# A nanobody against a Defluviimonas GFA family protein

The surface covered by the binder was a patch of strands and adjoining loops, with a little helix, on a GFA family protein from an unclassified Defluviimonas. It mixed aromatic and aliphatic side chains with charges of both signs. The target sequence may represent just one domain.

Target sequence: MRYEAEVFLHNGYICPCTICQRSTGQPAEITVLIRAGTLRYLKDEPKYYVSSADGKRGFCGTCRSRIVWQALRPDDDWLTNLTVGTLDRPGEVRVTRHIYADTQLP

Starting nanobody (VHH, 126 residues): EVQLVESGGGLVQPGGSLRLSCAASGRTSSIDGMAWFRQAPGQEREFVAGIAIIVGKILYADSVRGRFTNSRDNSKNTLYLQMNSLRAEDTAVYYCAALAPLYYKSLRNRDDYNYWGQGTLVTVSS

Backbone model:
Amino acid sequence: MRYEAEVFLHNGYICPCTICQRSTGQPAEITVLIRAGTLRYLKDEPKYYVSSADGKRGFCGTCRSRIVWQALRPDDDWLTNLTVGTLDRPGEVRVTRHIYADTQLP
Amino acid sequence: EVQLVESGGGLVQPGGSLRLSCAASGRTSSIDGMAWFRQAPGQEREFVAGIAIIVGKILYADSVRGRFTNSRDNSKNTLYLQMNSLRAEDTAVYYCAALAPLYYKSLRNRDDYNYWGQGTLVTVSS
């Protein structure tokens, strides 16, 4: 799986919701907002599943890494986040958004 | 905490114009979306226009597209709604709302909004 996108490096998110916990097997999922329309898959495309009423999650069919979250409604197609661990330089992302904190682990 | 204060409502004749303002204060760096909703008597609060602040995406309800313009002054944390070609059906209390953060949420869904203003009344009557 290879991809390219323009990311907003200061719009990193940490989400400890139960869907994010289960989909990653970790205490939280860390993602980054991308500029709409700039995501291109260069080799394979992710496999998707509808993970909630509002969104679908994509994963690599080969290695099973979670790659992307994308809003389902066409009007919200601009709202797309990539998992930080699958970026070439994940350390450049600044996490500035902490969402759904009510389910975070101690 | 974010506070939202609407202004600019009033009485206007059909075909007229009004400009609404919504000033945001407090922890405004935490908001990722802002929107206008409206509620006519006996009706549910409905989406009018919204903006995703970081990406700059603007959405409109179909009933106002082409007549209303949503815009934001980032330096003043103020959302504007320019309402032109007003009709009697536009009569409502207009509410400003703010979303923080946008991830897993929709600009159109009133139930996703964290912060609300008290509203400003717009009356379109001859």

All structures and outcomes here were computed, and none was checked by experiment. Residues are numbered sequentially along each chain, without an antibody numbering scheme. Each mutant was made from, and compared with, the best design so far, called the baseline. The first baseline was the starting nanobody, which could not be placed reliably on the target.

## The three CDR loops

The mutant with isoleucine 54 to threonine, in CDR2, was predicted to bind about as well as the baseline and was not kept. It did settle into a defined position, with Thr54 resting on target Phe8 and Leu33 and hydrogen bonding to target Asn11. Threonine's methyl and hydroxyl suited this mixed patch, but brought no overall gain.

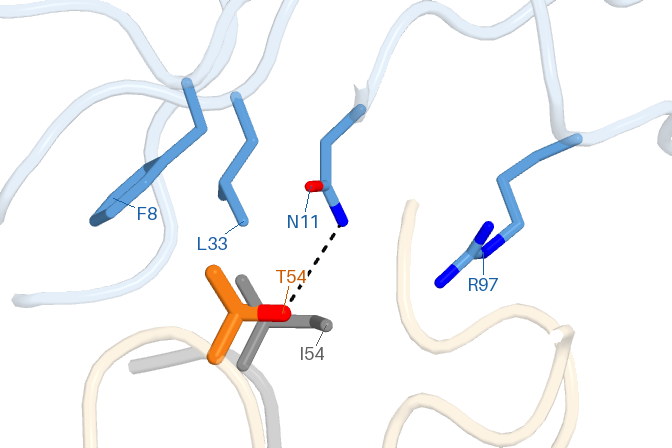
Isoleucine 54 to threonine, with the old side chain in gray, the new one in orange, and target Phe8, Asn11, Leu33 and Arg97 in blue. Dashes in these pictures mark polar contacts in a single prediction; the text goes by what most predictions agree on, which may be fewer bonds.

Modelling placed valine 55 to aspartate in CDR2, paired with tyrosine 103 to histidine in CDR3, below the baseline. One mutation put a charge in place of a hydrophobic group and the other shrank an aromatic ring. Neither design had a dependable binding mode, so the cause stayed unclear.

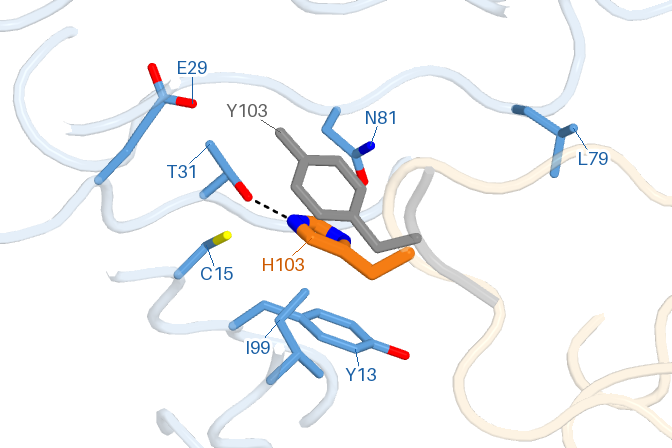
Tyrosine 103 to histidine, shown with target Tyr13, Glu29, Thr31, Asn81 and Ile99.

Serine 106 to lysine, in CDR3, left the predicted hold on the target as it was and was set aside. The longer, positively charged side chain did not resolve where the binder sat.

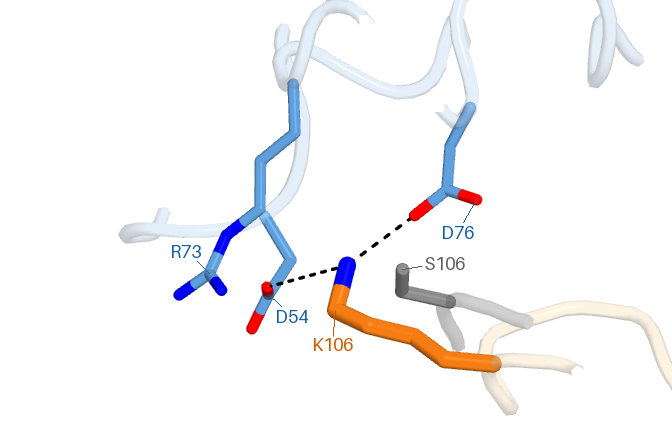
Serine 106 to lysine, shown with target Asp54, Arg73 and Asp76.

Aspartate 32 to glutamate in CDR1, together with alanine 52 to leucine in CDR2, was computed to be unfavorable for binding. Both side chains grew, but there were no trustworthy contacts to show whether either was crowded.

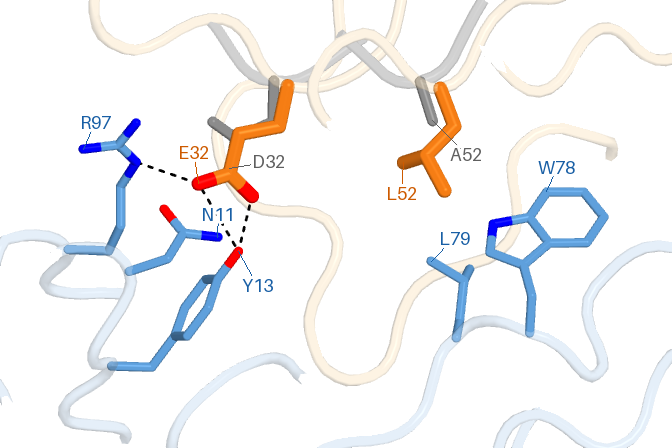
Aspartate 32 to glutamate and alanine 52 to leucine, shown with target Tyr13, Trp78, Leu79 and Arg97.

The mutant combining tyrosine 104 to asparagine and serine 106 to lysine, both in CDR3, was a weaker predicted binder than the baseline. Its placement remained uncertain. Because the lysine had been neutral alone, the short amide at 104 was the likelier cause.

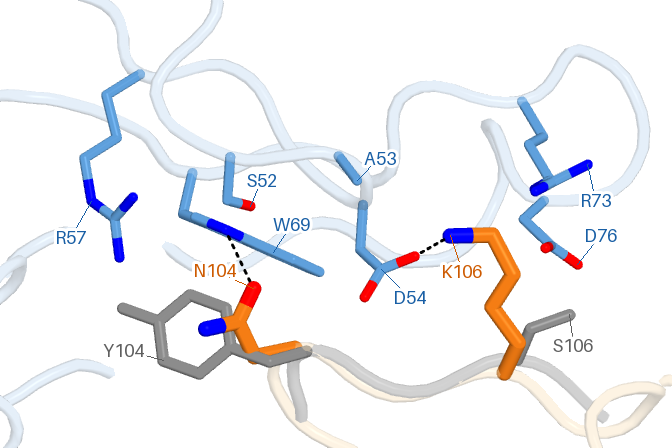
Tyrosine 104 to asparagine and serine 106 to lysine, shown with target Asp54, Arg57, Trp69 and Asp76.

## CDR3 and its neighbours

Leucine 102 to phenylalanine, in CDR3, came out level with the baseline in the modelling and was not carried forward. This mutant did have a defined position, with the new ring against target Trp78 and Leu79. That hydrophobic pairing was chemically reasonable, though it gave no overall advantage.

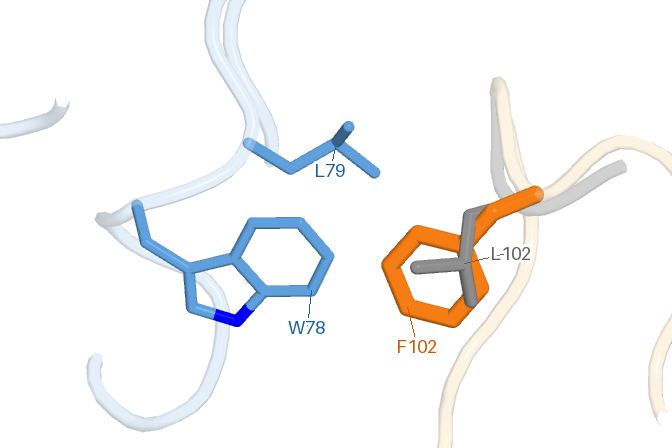
Leucine 102 to phenylalanine, shown with target Trp78 and Leu79.

Valine 55 to serine in CDR2, with proline 101 to isoleucine in CDR3, loosened the predicted hold. The pair traded a hydrophobic side chain for a small polar one and removed proline's backbone constraint. No reliable complex emerged to separate these effects.

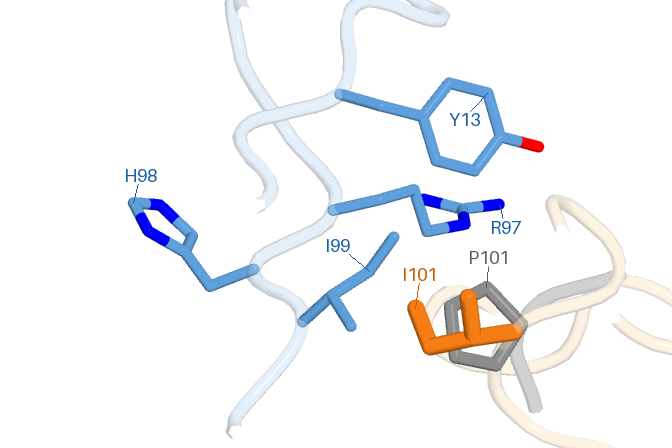
Proline 101 to isoleucine, shown with target Tyr13, Arg97, His98 and Ile99.

Isoleucine 31 to leucine in CDR1, with proline 101 to aspartate in CDR3, was unfavorable for predicted binding. The aspartate was the more drastic change, adding a charge and freeing the backbone, but the binder's position was too uncertain to explain the loss.

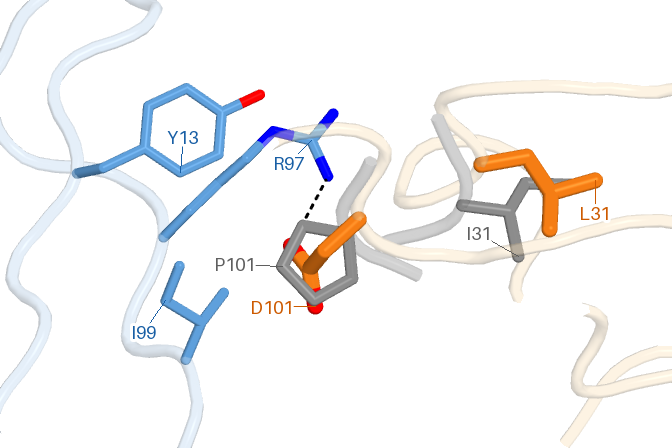
Proline 101 to aspartate and isoleucine 31 to leucine, shown with target Tyr13, Arg97 and Ile99.

With aspartate 32 to glutamate in CDR1 and isoleucine 54 to phenylalanine in CDR2, the nanobody was expected to bind more weakly than the baseline. Again no contacts could be trusted. Glu32 had now appeared in two weaker mutants, though never alone.

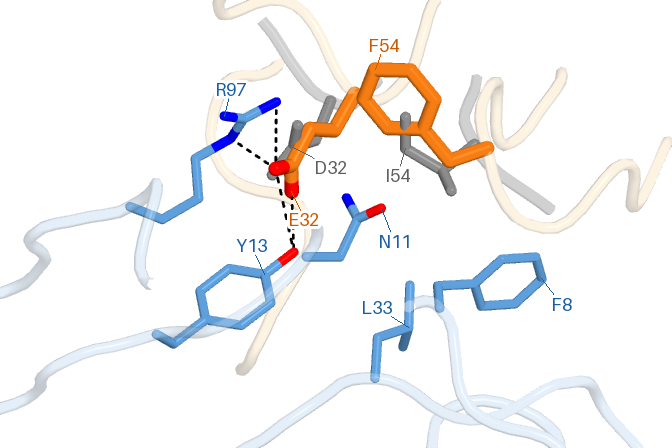
Aspartate 32 to glutamate and isoleucine 54 to phenylalanine, shown with target Phe8, Tyr13, Leu33 and Arg97.

The computation put leucine 59 to asparagine in CDR2, plus leucine 102 to methionine in CDR3, on a par with the baseline. Neither the polar amide nor the flexible methionine produced a clear binding mode, and both were dropped.

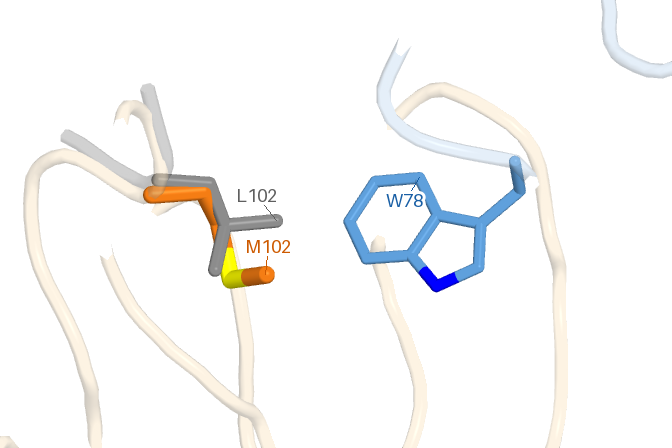
Leucine 102 to methionine, shown with target Trp78.

Proline 101 to aspartate with arginine 108 to lysine, both in CDR3, left the modelled grip looser. The complex stayed undefined. Both mutants carrying Asp101 had paired it with a conservative change and lost ground, which suggested that an acid was unwelcome there.

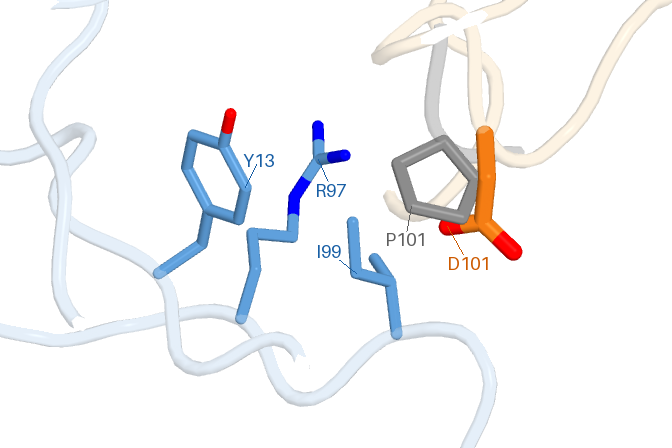
Proline 101 to aspartate, shown with target Tyr13, Arg97 and Ile99.

Valine 55 to proline in CDR2, alongside tyrosine 104 to glycine in CDR3, was predicted to be detrimental to binding. Proline restricts a backbone, whereas glycine frees it and offers no side chain. Either could have disturbed its loop, but no credible placement was available to check.

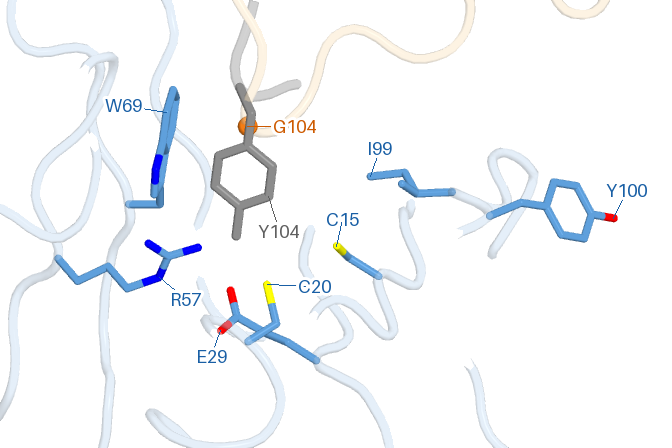
Tyrosine 104 to glycine, shown with target Glu29, Arg57, Trp69 and Ile99.

The mutant with tyrosine 104 to glutamine, in CDR3, was a far stronger predicted binder and became the baseline. The previously unplaced nanobody now had a defined interface, where Gln104 hydrogen bonded to target Arg57 and lay against target Trp69. Glutamine plausibly had the right reach for both: it is slimmer than tyrosine and longer than the asparagine and glycine tried in earlier pairs.

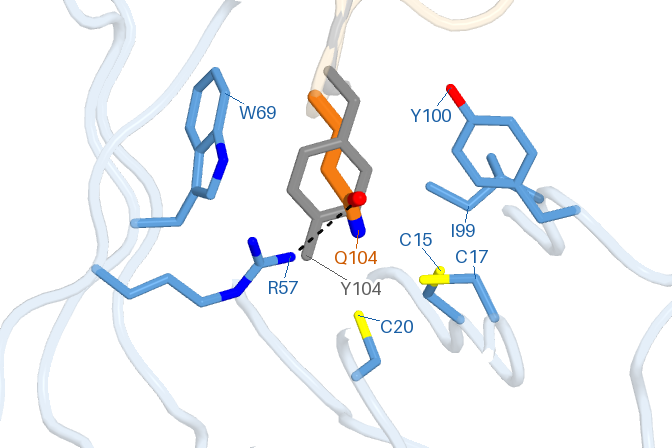
Tyrosine 104 to glutamine, shown with target Cys15, Arg57, Trp69 and Ile99.

## The Tyr13 face and the Trp78 loop of the target

Modelling ranked tyrosine 103 to valine with aspartate 112 to glutamate, both in CDR3, below the baseline. Tyr103 had covered target Tyr13, Thr31, Trp69, Asn81 and Ile99 and hydrogen bonded to target Glu29. Valine reached only Tyr13 and Ile99, and this lost coverage probably mattered most. Glu112, like the aspartate before it, sat near the similarly charged target Asp54.

Elsewhere, binder Leu102 and Leu107 left target Trp78 while binder Val55 met it. Binder Asp62 and Arg65 also approached like charges on the target, Asp75 and Arg73 respectively.

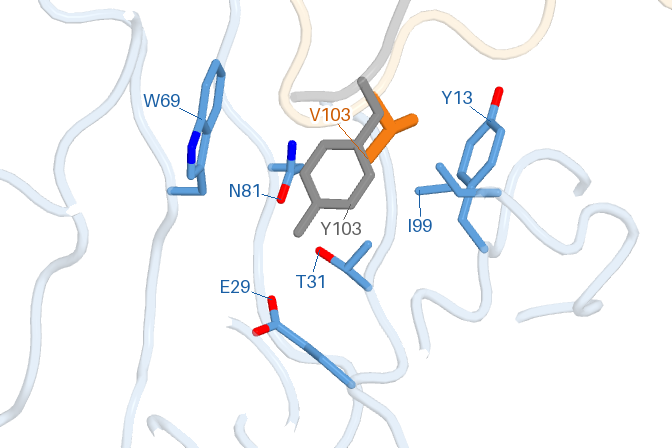
Tyrosine 103 to valine, shown with target Tyr13, Glu29, Thr31, Trp69, Asn81 and Ile99.

Leucine 59 to valine in CDR2, with tyrosine 103 to tryptophan in CDR3, tightened the predicted hold, and both entered the baseline. Trp103 kept the tyrosine's packing partners, added target Cys15, and lay against target Glu29 in place of the hydrogen bond. Val59 touched target Trp78 as leucine had, although binder Leu102 lost its contact with that ring. The broader indole may have filled its site better, but neither mutation was tested alone.

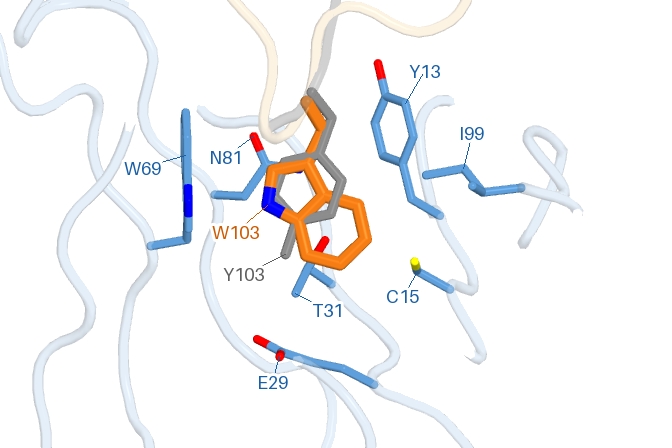
Tyrosine 103 to tryptophan, shown with target Tyr13, Cys15, Glu29, Thr31, Trp69, Asn81 and Ile99.

Valine 59 to tyrosine in CDR2, with leucine 107 to phenylalanine in CDR3, was computed to be highly unfavorable for binding. Both original side chains had rested on target Trp78. Tyr59 instead leaned on target Asp75 and hydrogen bonded to its backbone and to target Asp76 and Trp78, while Phe107 only grazed Asp76.

The changes spread across the interface. Binder Val55 moved from target Leu33 to Phe8, binder Pro101 moved from target Tyr13 to Arg97, and binder Ser30 lost a backbone hydrogen bond to Arg97. Binder Lys57 gained a hydrogen bond to the Asp75 backbone. The larger rings apparently shifted the binder, and the new polar contacts did not make up for the lost packing.

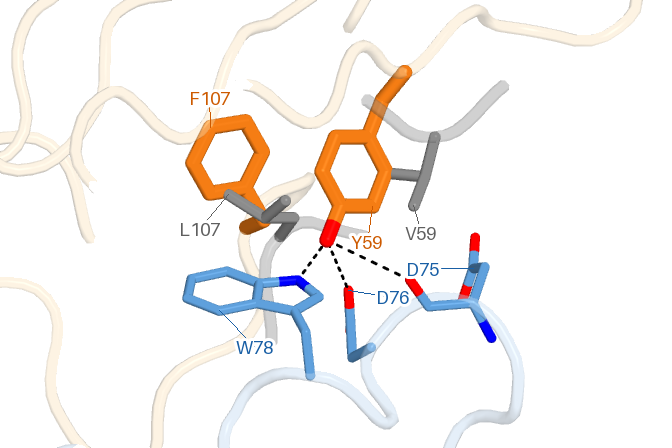
Valine 59 to tyrosine and leucine 107 to phenylalanine, shown with target Asp75, Asp76 and Trp78.

## Around Arg97 and Phe8 of the target

The mutant with serine 30 to arginine in CDR1 and proline 101 to isoleucine in CDR3 was predicted to bind more strongly and became the baseline. Ile101 retained proline's contacts with target Tyr13 and Ile99 and also reached target Arg97. Arg30 made no persistent contact, giving up the serine's backbone hydrogen bond to Arg97. Binder Asp32 gained packing on target Tyr13, and binder Val55 and Lys57 on target Ala36.

The contacts pointed toward the isoleucine, without isolating it. It had earlier been part of a weaker mutant, with Ser55 in the starting nanobody, so its value may have depended on its surroundings.

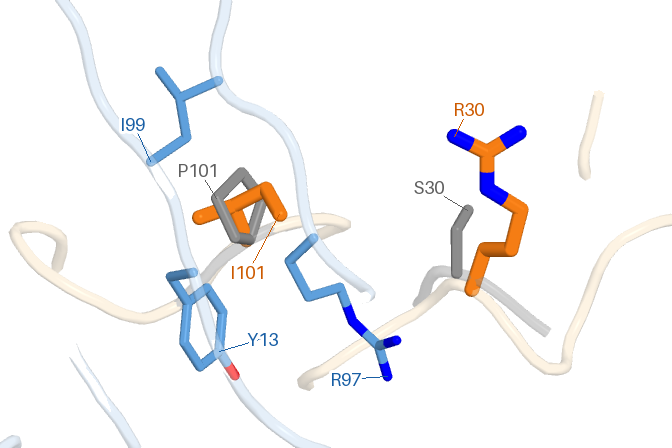
Proline 101 to isoleucine and serine 30 to arginine, shown with target Tyr13, Arg97 and Ile99.

Isoleucine 31 to leucine in CDR1, with isoleucine 54 to glutamate in CDR2, was modelled as level with the baseline and was not kept. Either residue at 31 merely brushed target Arg97. Glu54 met target Phe8, Asn11 and Leu33 just as isoleucine had, perhaps through the hydrocarbon part of its side chain. Binder Arg30 picked up target Thr96, while binder Val55 let go of target Ala36.

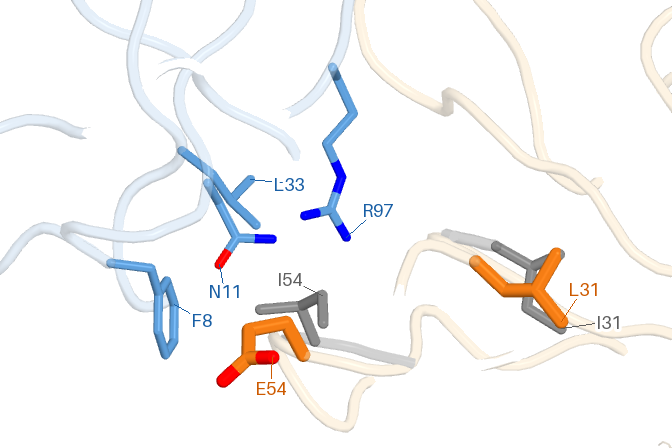
Isoleucine 54 to glutamate and isoleucine 31 to leucine, shown with target Phe8, Asn11, Leu33 and Arg97.

Aspartate 32 to tyrosine, in CDR1, left the predicted hold far looser. Asp32 had formed a salt bridge with target Arg97 and had both packed against and hydrogen bonded to target Tyr13. With tyrosine, the binder could no longer be placed reliably. The site appeared to need a compact acid, since the bulky neutral ring could not form the salt bridge and the longer glutamate had appeared only in weaker pairs.

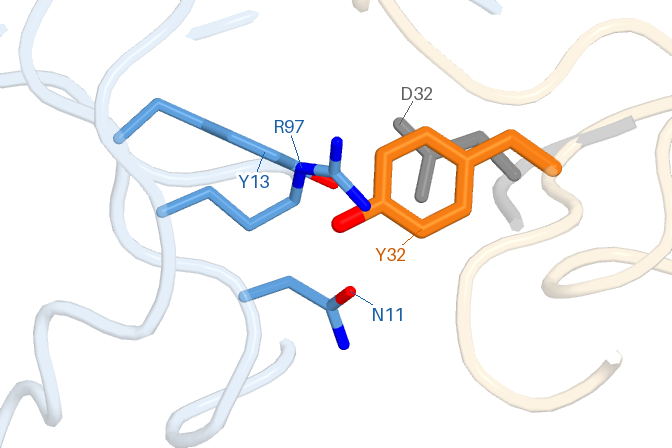
Aspartate 32 to tyrosine, shown with target Asn11, Tyr13 and Arg97.

## The interface as a whole

The best design carried five mutations: serine 30 to arginine, leucine 59 to valine, proline 101 to isoleucine, tyrosine 103 to tryptophan and tyrosine 104 to glutamine. It was predicted to bind far better than the starting nanobody, through a confidently modelled interface.

Final sequence: EVQLVESGGGLVQPGGSLRLSCAASGRTSRIDGMAWFRQAPGQEREFVAGIAIIVGKIVYADSVRGRFTNSRDNSKNTLYLQMNSLRAEDTAVYYCAALAILWQKSLRNRDDYNYWGQGTLVTVSS

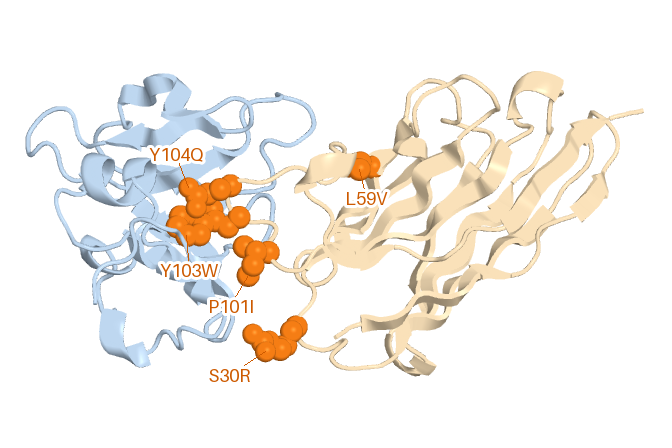
The whole final complex, with the target in pale blue, the binder in pale orange and the side chains that differ from the start as orange spheres.

The predictions favored three main features in the binder. Glutamine at 104, engaging target Arg57 and Trp69, was the one gain traced to a single mutation. Aspartate at 32 paired with target Arg97 and Tyr13. A large aromatic at 103, preferably tryptophan, spanned the target strands between Tyr13, Trp69 and Ile99, with a hydrophobic isoleucine beside it at 101.

Around target Trp78, the models favored modest aliphatic side chains: binder Ala52, Val55, Val59 and Leu107 all packed there, along with Lys57. Binder positions 54 and 102 tolerated several substitutions without benefit. At the polar edge, binder Arg108 formed a salt bridge with target Asp76, and binder Asn109 hydrogen bonded to target Asp54. Like charges remained between binder Arg108 and target Arg73, and between binder Asp112 and target Asp54.

The clearest things to avoid, according to the predictions, were tyrosine at binder position 32 and aromatic rings at 59 and 107 together. On evidence from paired mutations only, the models also disfavored glutamate at 32, replacing Val55, an acid at 101, a smaller side chain at 103, and asparagine or glycine at 104.